# Reshaping a minibinder for a RatA family toxin

The starting design is a 93-residue minibinder with four helices, set against a type II toxin-antitoxin system RatA family toxin from Rhodospirillales.

Target sequence: MSVHTESRFVPAPPHMLFDLVADVERYPAFLPMWKAARIRKRESGAVYYTEQRVGIGPINERFTTRTVLGRPAWIEVTSSDRLFREFFIRWHFAPAEGGCRVGVELCWQVRSRLLQQAIDLVLPKTTGAMIGAFEHEAKRGMILQRAYAT

Starting design: SKEREERLAKKALKLLADYFENPTEETLQNAIDHIMKVKKEAYDEEDKEEAADLKVLVQAMRFLLKMVKMVVMRGDEDARQFLIKGFKEILAQ

Predicted structure:
Amino acid sequence: MSVHTESRFVPAPPHMLFDLVADVERYPAFLPMWKAARIRKRESGAVYYTEQRVGIGPINERFTTRTVLGRPAWIEVTSSDRLFREFFIRWHFAPAEGGCRVGVELCWQVRSRLLQQAIDLVLPKTTGAMIGAFEHEAKRGMILQRAYAT
Amino acid sequence: SKEREERLAKKALKLLADYFENPTEETLQNAIDHIMKVKKEAYDEEDKEEAADLKVLVQAMRFLLKMVKMVVMRGDEDARQFLIKGFKEILAQ
């Protein structure tokens, strides 16, 4: 079993990054290939269930997640979807000088050993791209906020 | 069967490696076509347990294809070259 861990400094407030990651329904607006994302059930203010759809042309996949919010410091995402032998994402948002240290721990396990080897190689690269998309969106939001506040 | 699933997964990986090496609409479509063929095999399969196993395999192939496409779409040449090498190593086993 392989857990990918990555950490990156992002020059944006921790609460801004936390809010972007928690706001699953906005993902289609700025994450490539996200077609839809909906919160289907809220167990509490800190626990909700999502249904998400990602796609390329005619190839679309839906998957479901459970999200637990530890505002403003961490987010845990799990899935019991039959696709996965195990799936989780653990996000961490630590204050750092001038911004936020964003950490992620990601487990994505499937049944096929060959596909698993490929996933283990690709996953770190897609994780970096995903964090980069959140960083880009955070920076865009900061620019817009300054333009309107001043 | 495990042998069938391994053969189908190996072909998927080869087609995705071809896409990494030469990212065109044709190489992407070749991978999509294979995945769609496996989906049809799963739906046509009379053994319910085998059919369920193939459907899970198809879902995994589709997610891998999306991850691969994401890397290509970003234009991260270093990541692409790393993955070309890694996929070739997996296929050579």

The binder's third helix runs through the middle of the interface, touching the target's strands around V54 to F63 and its helical stretch from L114 to A129. Binder helices 1 and 4 also lean on that stretch, while helix 2 meets target I59.

Every structure and effect described here comes from computation rather than measurement.

## D53->S and L57->A

Problem: True or false: with D53->S and L57->A, predicted binding falls below that of the starting design.

Solution: False; it stays about level. Binder position 53 loses its salt bridge to target R111, and A57 only grazes target L115. Binder M61 now meets L115, which may compensate. The starting design stays.

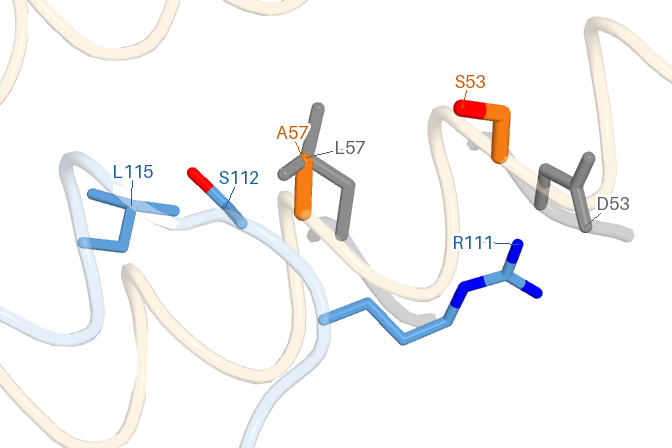
D53->S and L57->A near target R111 and L115, with old side chains gray, new ones orange and target residues blue. The close-ups each come from a single predicted structure, whose polar contacts are dashed; the discussion ignores those that don't recur across predictions.

## Q59->F and K66->T

Problem: Is Q59->F with K66->T a gain, a loss or neutral for predicted binding?

Solution: Neutral. Binder F59 extends its reach to target F63 and F84, but T66 lets go of target V54, and the binder's own F63 loses some packing. These shifts may cancel out, and neither change is kept.

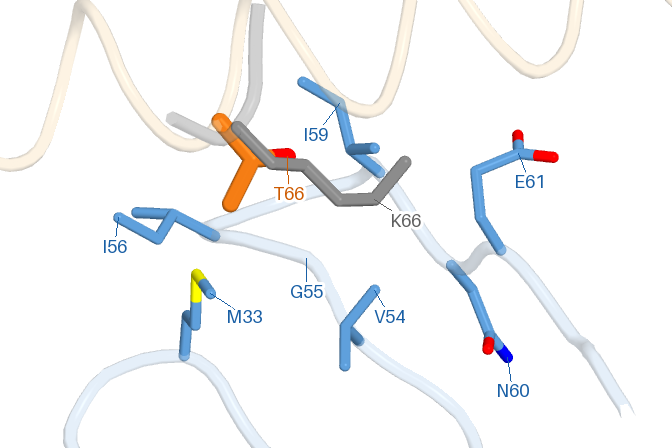
K66->T beside target M33, V54, G55 and I56.

## E5->I and A60->Y

Problem: Would E5->I and A60->Y be expected to compromise the binder's hold?

Solution: No; the hold is predicted to tighten. Binder A60 touched only target V110. Y60 also packs against target L83, S112 and I119, and hydrogen bonds to the backbone of L83, R111 and S112. Tyrosine plausibly suits this site by pairing a broad ring with a polar tip.

Binder I5 trades a salt bridge to target R111 for contact with L114, so either change could contribute. This becomes the best design so far.

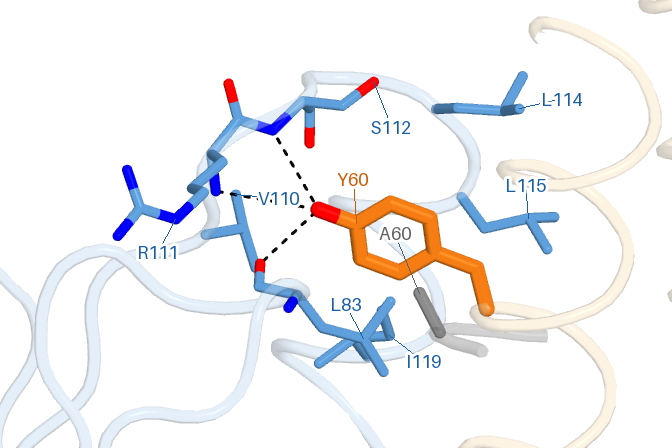
A60->Y among target L83, V110, R111, S112 and I119.

## Q59->K and Y60->F

Problem: True or false: Q59->K with Y60->F is predicted to bind less well than the best design so far.

Solution: True. Binder F60 still rests against target L83 and I119, but without a hydroxyl it loses the hydrogen bonds to the target backbone. That loss probably outweighs the new salt bridge from binder K59 to target D81. The pair is dropped.

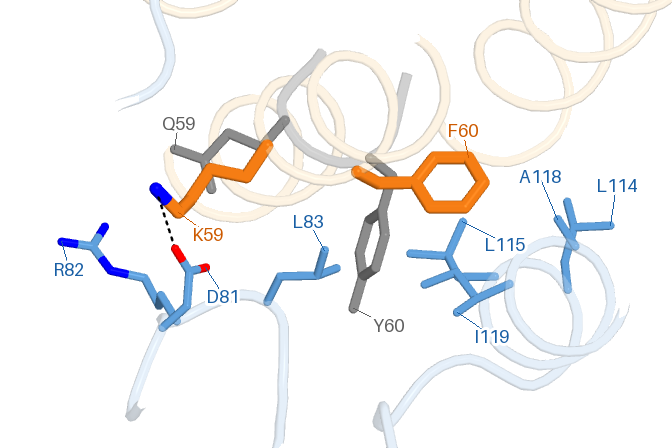
Q59->K and Y60->F near target D81, L83, L115 and I119.

## M70->I and M73->K

Problem: Gain, loss or neutral: how do M70->I and M73->K affect modelled binding?

Solution: A large loss. Binder M70 spans target M33, W34, T126, A129 and M130, whereas the shorter, branched isoleucine retains only M33 and T126. Binder K73 gives up methionine's contact with target P32. Flexible, nonpolar side chains seem to fit this patch, and both methionines stay.

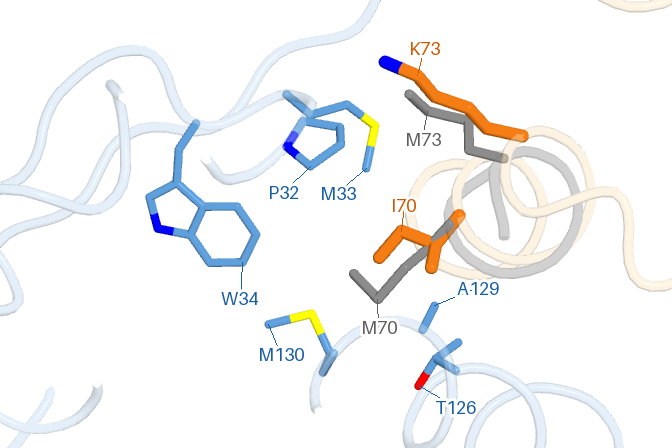
M70->I and M73->K beside target P32, M33, W34 and T126.

## L83->K and I90->Q

Problem: Are L83->K and I90->Q likely to loosen the binder's modelled grip?

Solution: Yes, severely. Binder L83 lay against target L121, V122 and K125, and binder I90 against target Q117, A118 and L121. The variant cannot be placed reliably, so its contacts are unknown. Charged or polar groups probably fit poorly on this largely hydrophobic face. Neither change is kept.

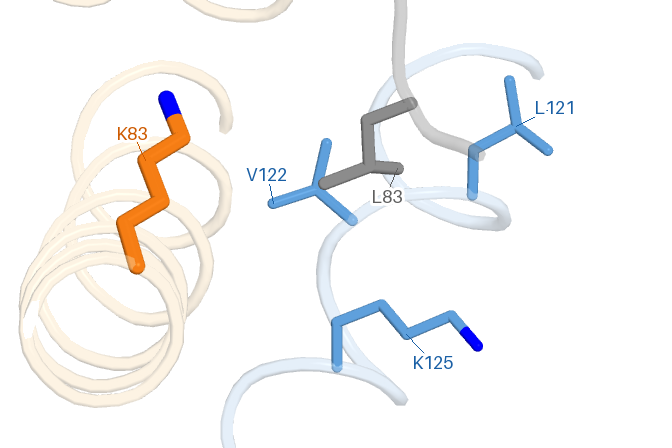
L83->K laid onto the earlier design's pose, near target L121, V122 and K125.

## Q59->K and R62->V

Problem: True or false: with Q59->K and R62->V, the binder no longer matches the best design so far in predicted binding.

Solution: False; it does about as well. Binder V62 loses arginine's hydrogen bond to the backbone of target N60 but adds packing against V54 and E61. Binder K59 again pairs with target D81. Its tolerance here suggests that Y60->F drove the earlier loss. The design stays as it was.

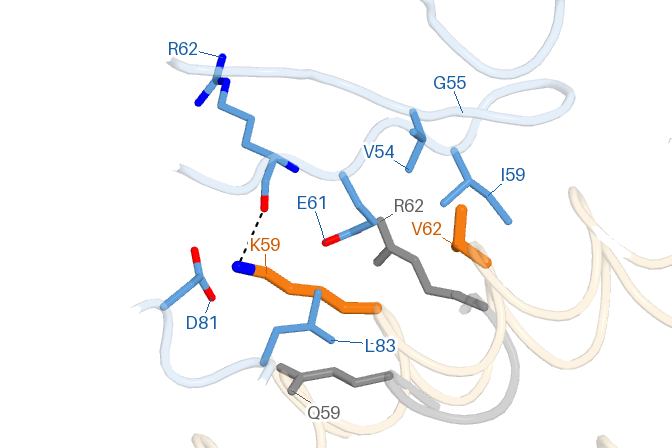
Q59->K and R62->V near target V54, I59, E61 and D81.

## F82->Y and F87->D

Problem: Does F82->Y with F87->D count as a gain, a loss or neutral for computed binding?

Solution: A large loss. Binder F82 covered target L121 and K125, while binder F87 covered target A118, L121 and V122. No dependable bound arrangement emerges for the variant. Burying aspartate's charge is a likely cost, though the changes are not separated. Both are dropped.

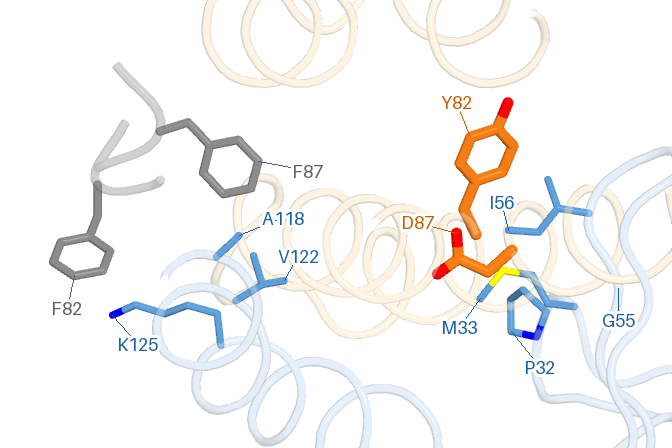
F82->Y and F87->D laid onto the earlier design's pose, with target A118, V122 and K125.

## K66->V and R74->S

Problem: Would K66->V and R74->S likely weaken the predicted hold?

Solution: Unlikely; the modelled hold strengthens. Binder V66 gives up a salt bridge to target E61 but keeps V54 and adds M33, both good hydrophobic partners for valine. Binder S74 still touches target A129 and removes a positive charge close to target R8.

Better packing, less repulsion or both may explain the result. This is now the best design so far, with I5 and Y60 carried along.

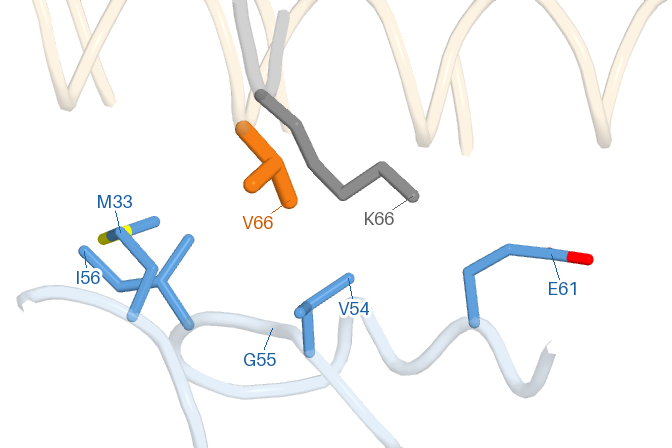
K66->V beside target M33, V54 and E61.

## Q59->H and I90->L

Problem: True or false: Q59->H and I90->L lower the expected affinity.

Solution: False; it is about the same. Binder H59 preserves the hydrogen bond to target E61. Binder L90 stays on target Q117 and A118 while exchanging L121 for L114. Both appear to do much the same job as before, and neither is adopted.

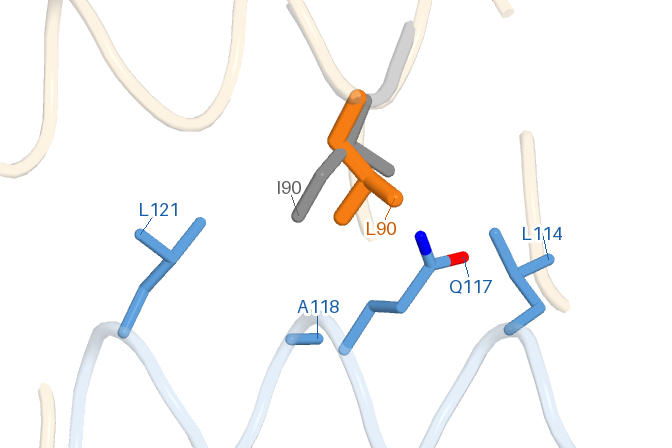
I90->L near target L114, Q117, A118 and L121.

## S74->K and G86->Y

Problem: Which label fits the predicted binding of S74->K with G86->Y: gain, loss or neutral?

Solution: Loss. Binder K74 keeps target A129, and binder Y86 meets target L121 more fully than glycine did, so the contacts alone do not explain it. Restoring positive charge at 74 or adding bulk at 86 may be costly. The pair is dropped.

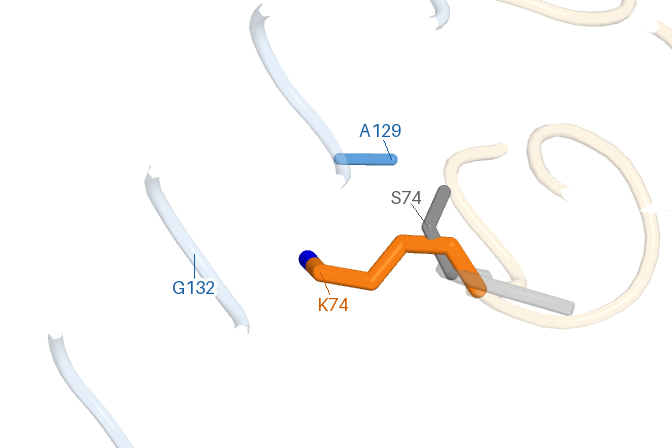
S74->K beside target A129 and G132.

## V66->N and S74->M

Problem: Would V66->N and S74->M be expected to compromise the hold?

Solution: Yes, the predicted hold weakens. Binder N66 still touches target M33 and V54, and binder M74 still touches target A129. However, a polar amide now faces hydrophobic partners, which may be unfavorable. Binder Q59 also loses its contacts with target E61 and L83. V66 and S74 stay.

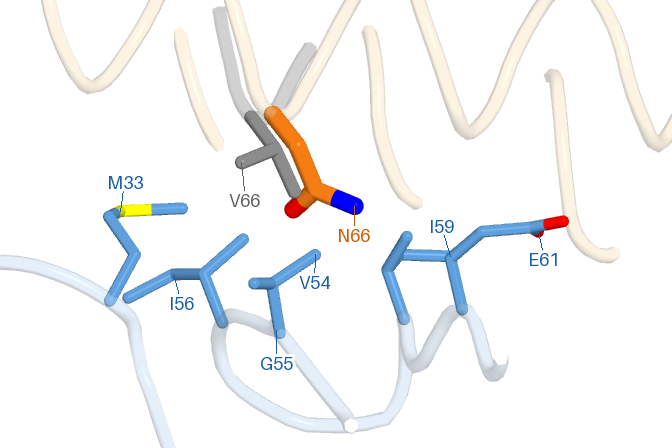
V66->N near target M33, V54 and I56.

## G86->L and F87->I

Problem: True or false: with G86->L and F87->I, modelled binding falls short of the best design so far.

Solution: True, by a wide margin. Binder L86 settles against target L121, but binder I87 only brushes it and leaves target A118 and V122. Binder F82 loses L121 too. Together the changes may disturb how helix 4 sits, and neither is kept.

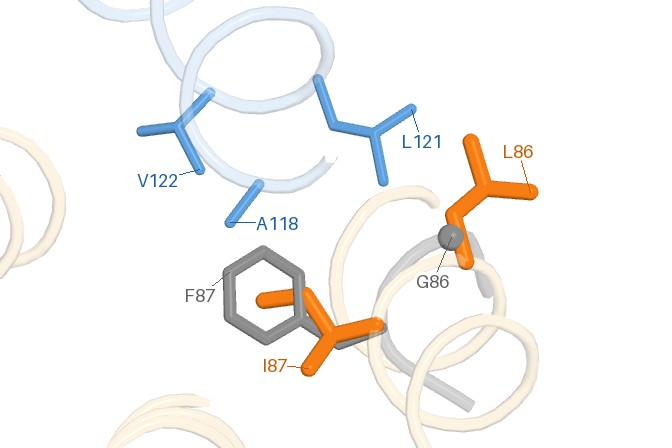
G86->L and F87->I facing target A118, L121 and V122.

## E6->D and F87->H

Problem: For predicted binding, is E6->D with F87->H a gain, a loss or neutral?

Solution: Neutral. Binder position 6 hardly reaches target L114 either way. Binder H87 sheds the same packing as I87, only skimming target L121, so those lost contacts cannot by themselves explain the previous result. A flat ring may suffice at 87, or keeping G86 may matter more. The design is unchanged.

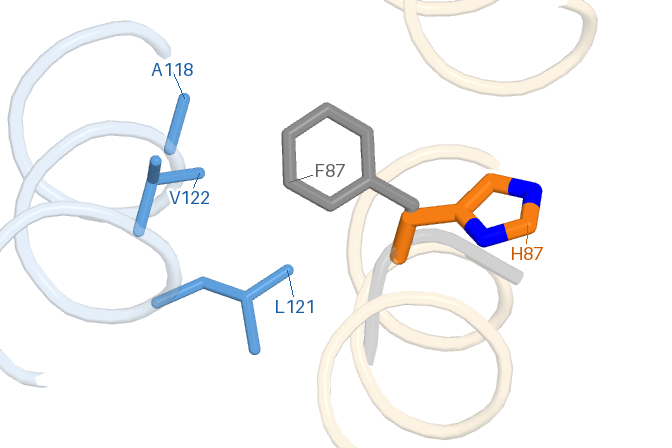
F87->H beside target A118, L121 and V122.

## K55->R and F82->W

Problem: Are K55->R and F82->W likely to undermine the computed hold?

Solution: Unlikely; it stays about the same. Binder position 55 has no lasting target contact with either side chain. Binder W82 covers target L121 and K125 as phenylalanine did, suggesting room for a larger ring. Neither change is carried forward.

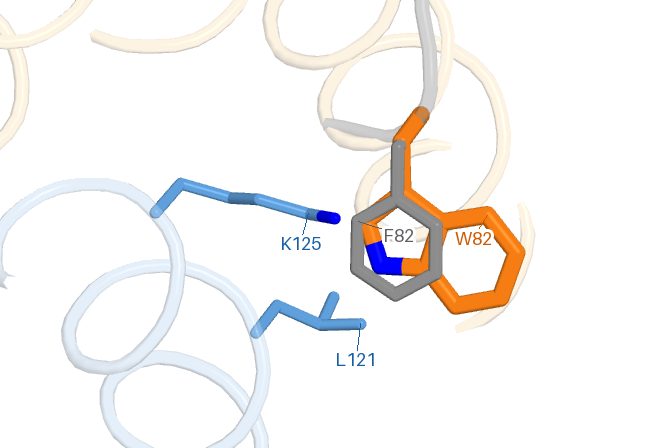
F82->W against target L121 and K125.

## L13->F and M67->I

Problem: True or false: L13->F with M67->I is predicted to bind less well than the best design so far.

Solution: True. Binder F13 keeps target A118 and shifts from L114 to L115. Binder I67 adds target V122 but loses the backbone hydrogen bond to T126, while binder Q59 and F63 part from target E61. Either new shape could be nudging the helices out of place. Both are dropped.

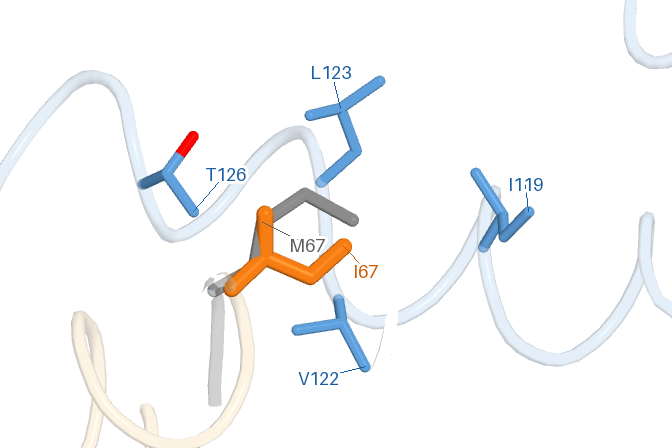
M67->I among target I119, V122, L123 and T126.

## M67->F and K69->W

Problem: Gain, loss or neutral: where do M67->F and K69->W leave predicted binding?

Solution: Loss. Binder F67 adds target V122 and binder W69 adds target P32. Yet the backbone hydrogen bond to target T126 disappears again, and binder M70 and M73 lose target W34 and P32, respectively. The bulky rings may displace useful neighbors, and neither is kept.

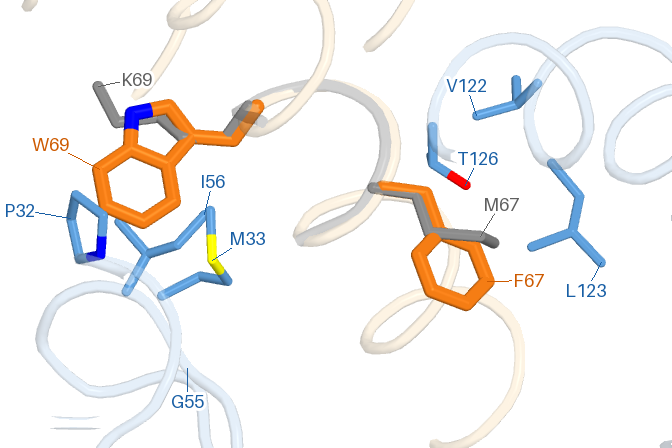
M67->F and K69->W near target P32, M33, V122 and T126.

## The design with E5->I, A60->Y, K66->V and R74->S

The best design overall carries these four changes. It is predicted to bind far better than the start, with a confidently modelled interface.

Final design: SKERIERLAKKALKLLADYFENPTEETLQNAIDHIMKVKKEAYDEEDKEEAADLKVLVQYMRFLLVMVKMVVMSGDEDARQFLIKGFKEILAQ

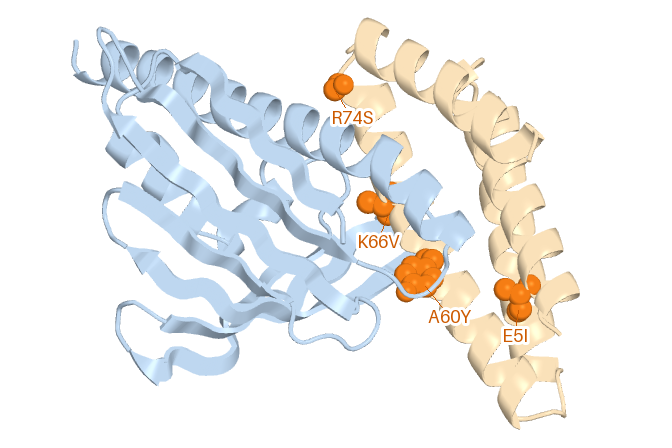
The final complex, with the target pale blue, the binder pale orange and the side chains that differ from the start as orange spheres.

## What this target wants from a binder

The predictions favor a mostly hydrophobic interface carried by binder helices 3 and 4. Because the changes come in pairs, preferences at single positions remain inferences.

On helix 3, they favor tyrosine at 60, where it can both pack and hydrogen bond to the target's loop backbone, and a compact hydrophobic residue at 66, against target M33 and V54. Flexible methionines suit binder positions 67, 70 and 73, which together reach target P32 to W34 and the helix around T126. Small, uncharged serine is favored at 74, while position 59 accepts several chemistries.

On helix 4, the predictions favor nonpolar side chains at 83 and 90, rings at 82 and 87, and glycine at 86, all facing the target surface around A118, L121 and V122. They argue against burying charge on that surface, adding bulk at binder position 86, removing the hydroxyl of Y60, or replacing the interface methionines with branched, bulky or charged side chains.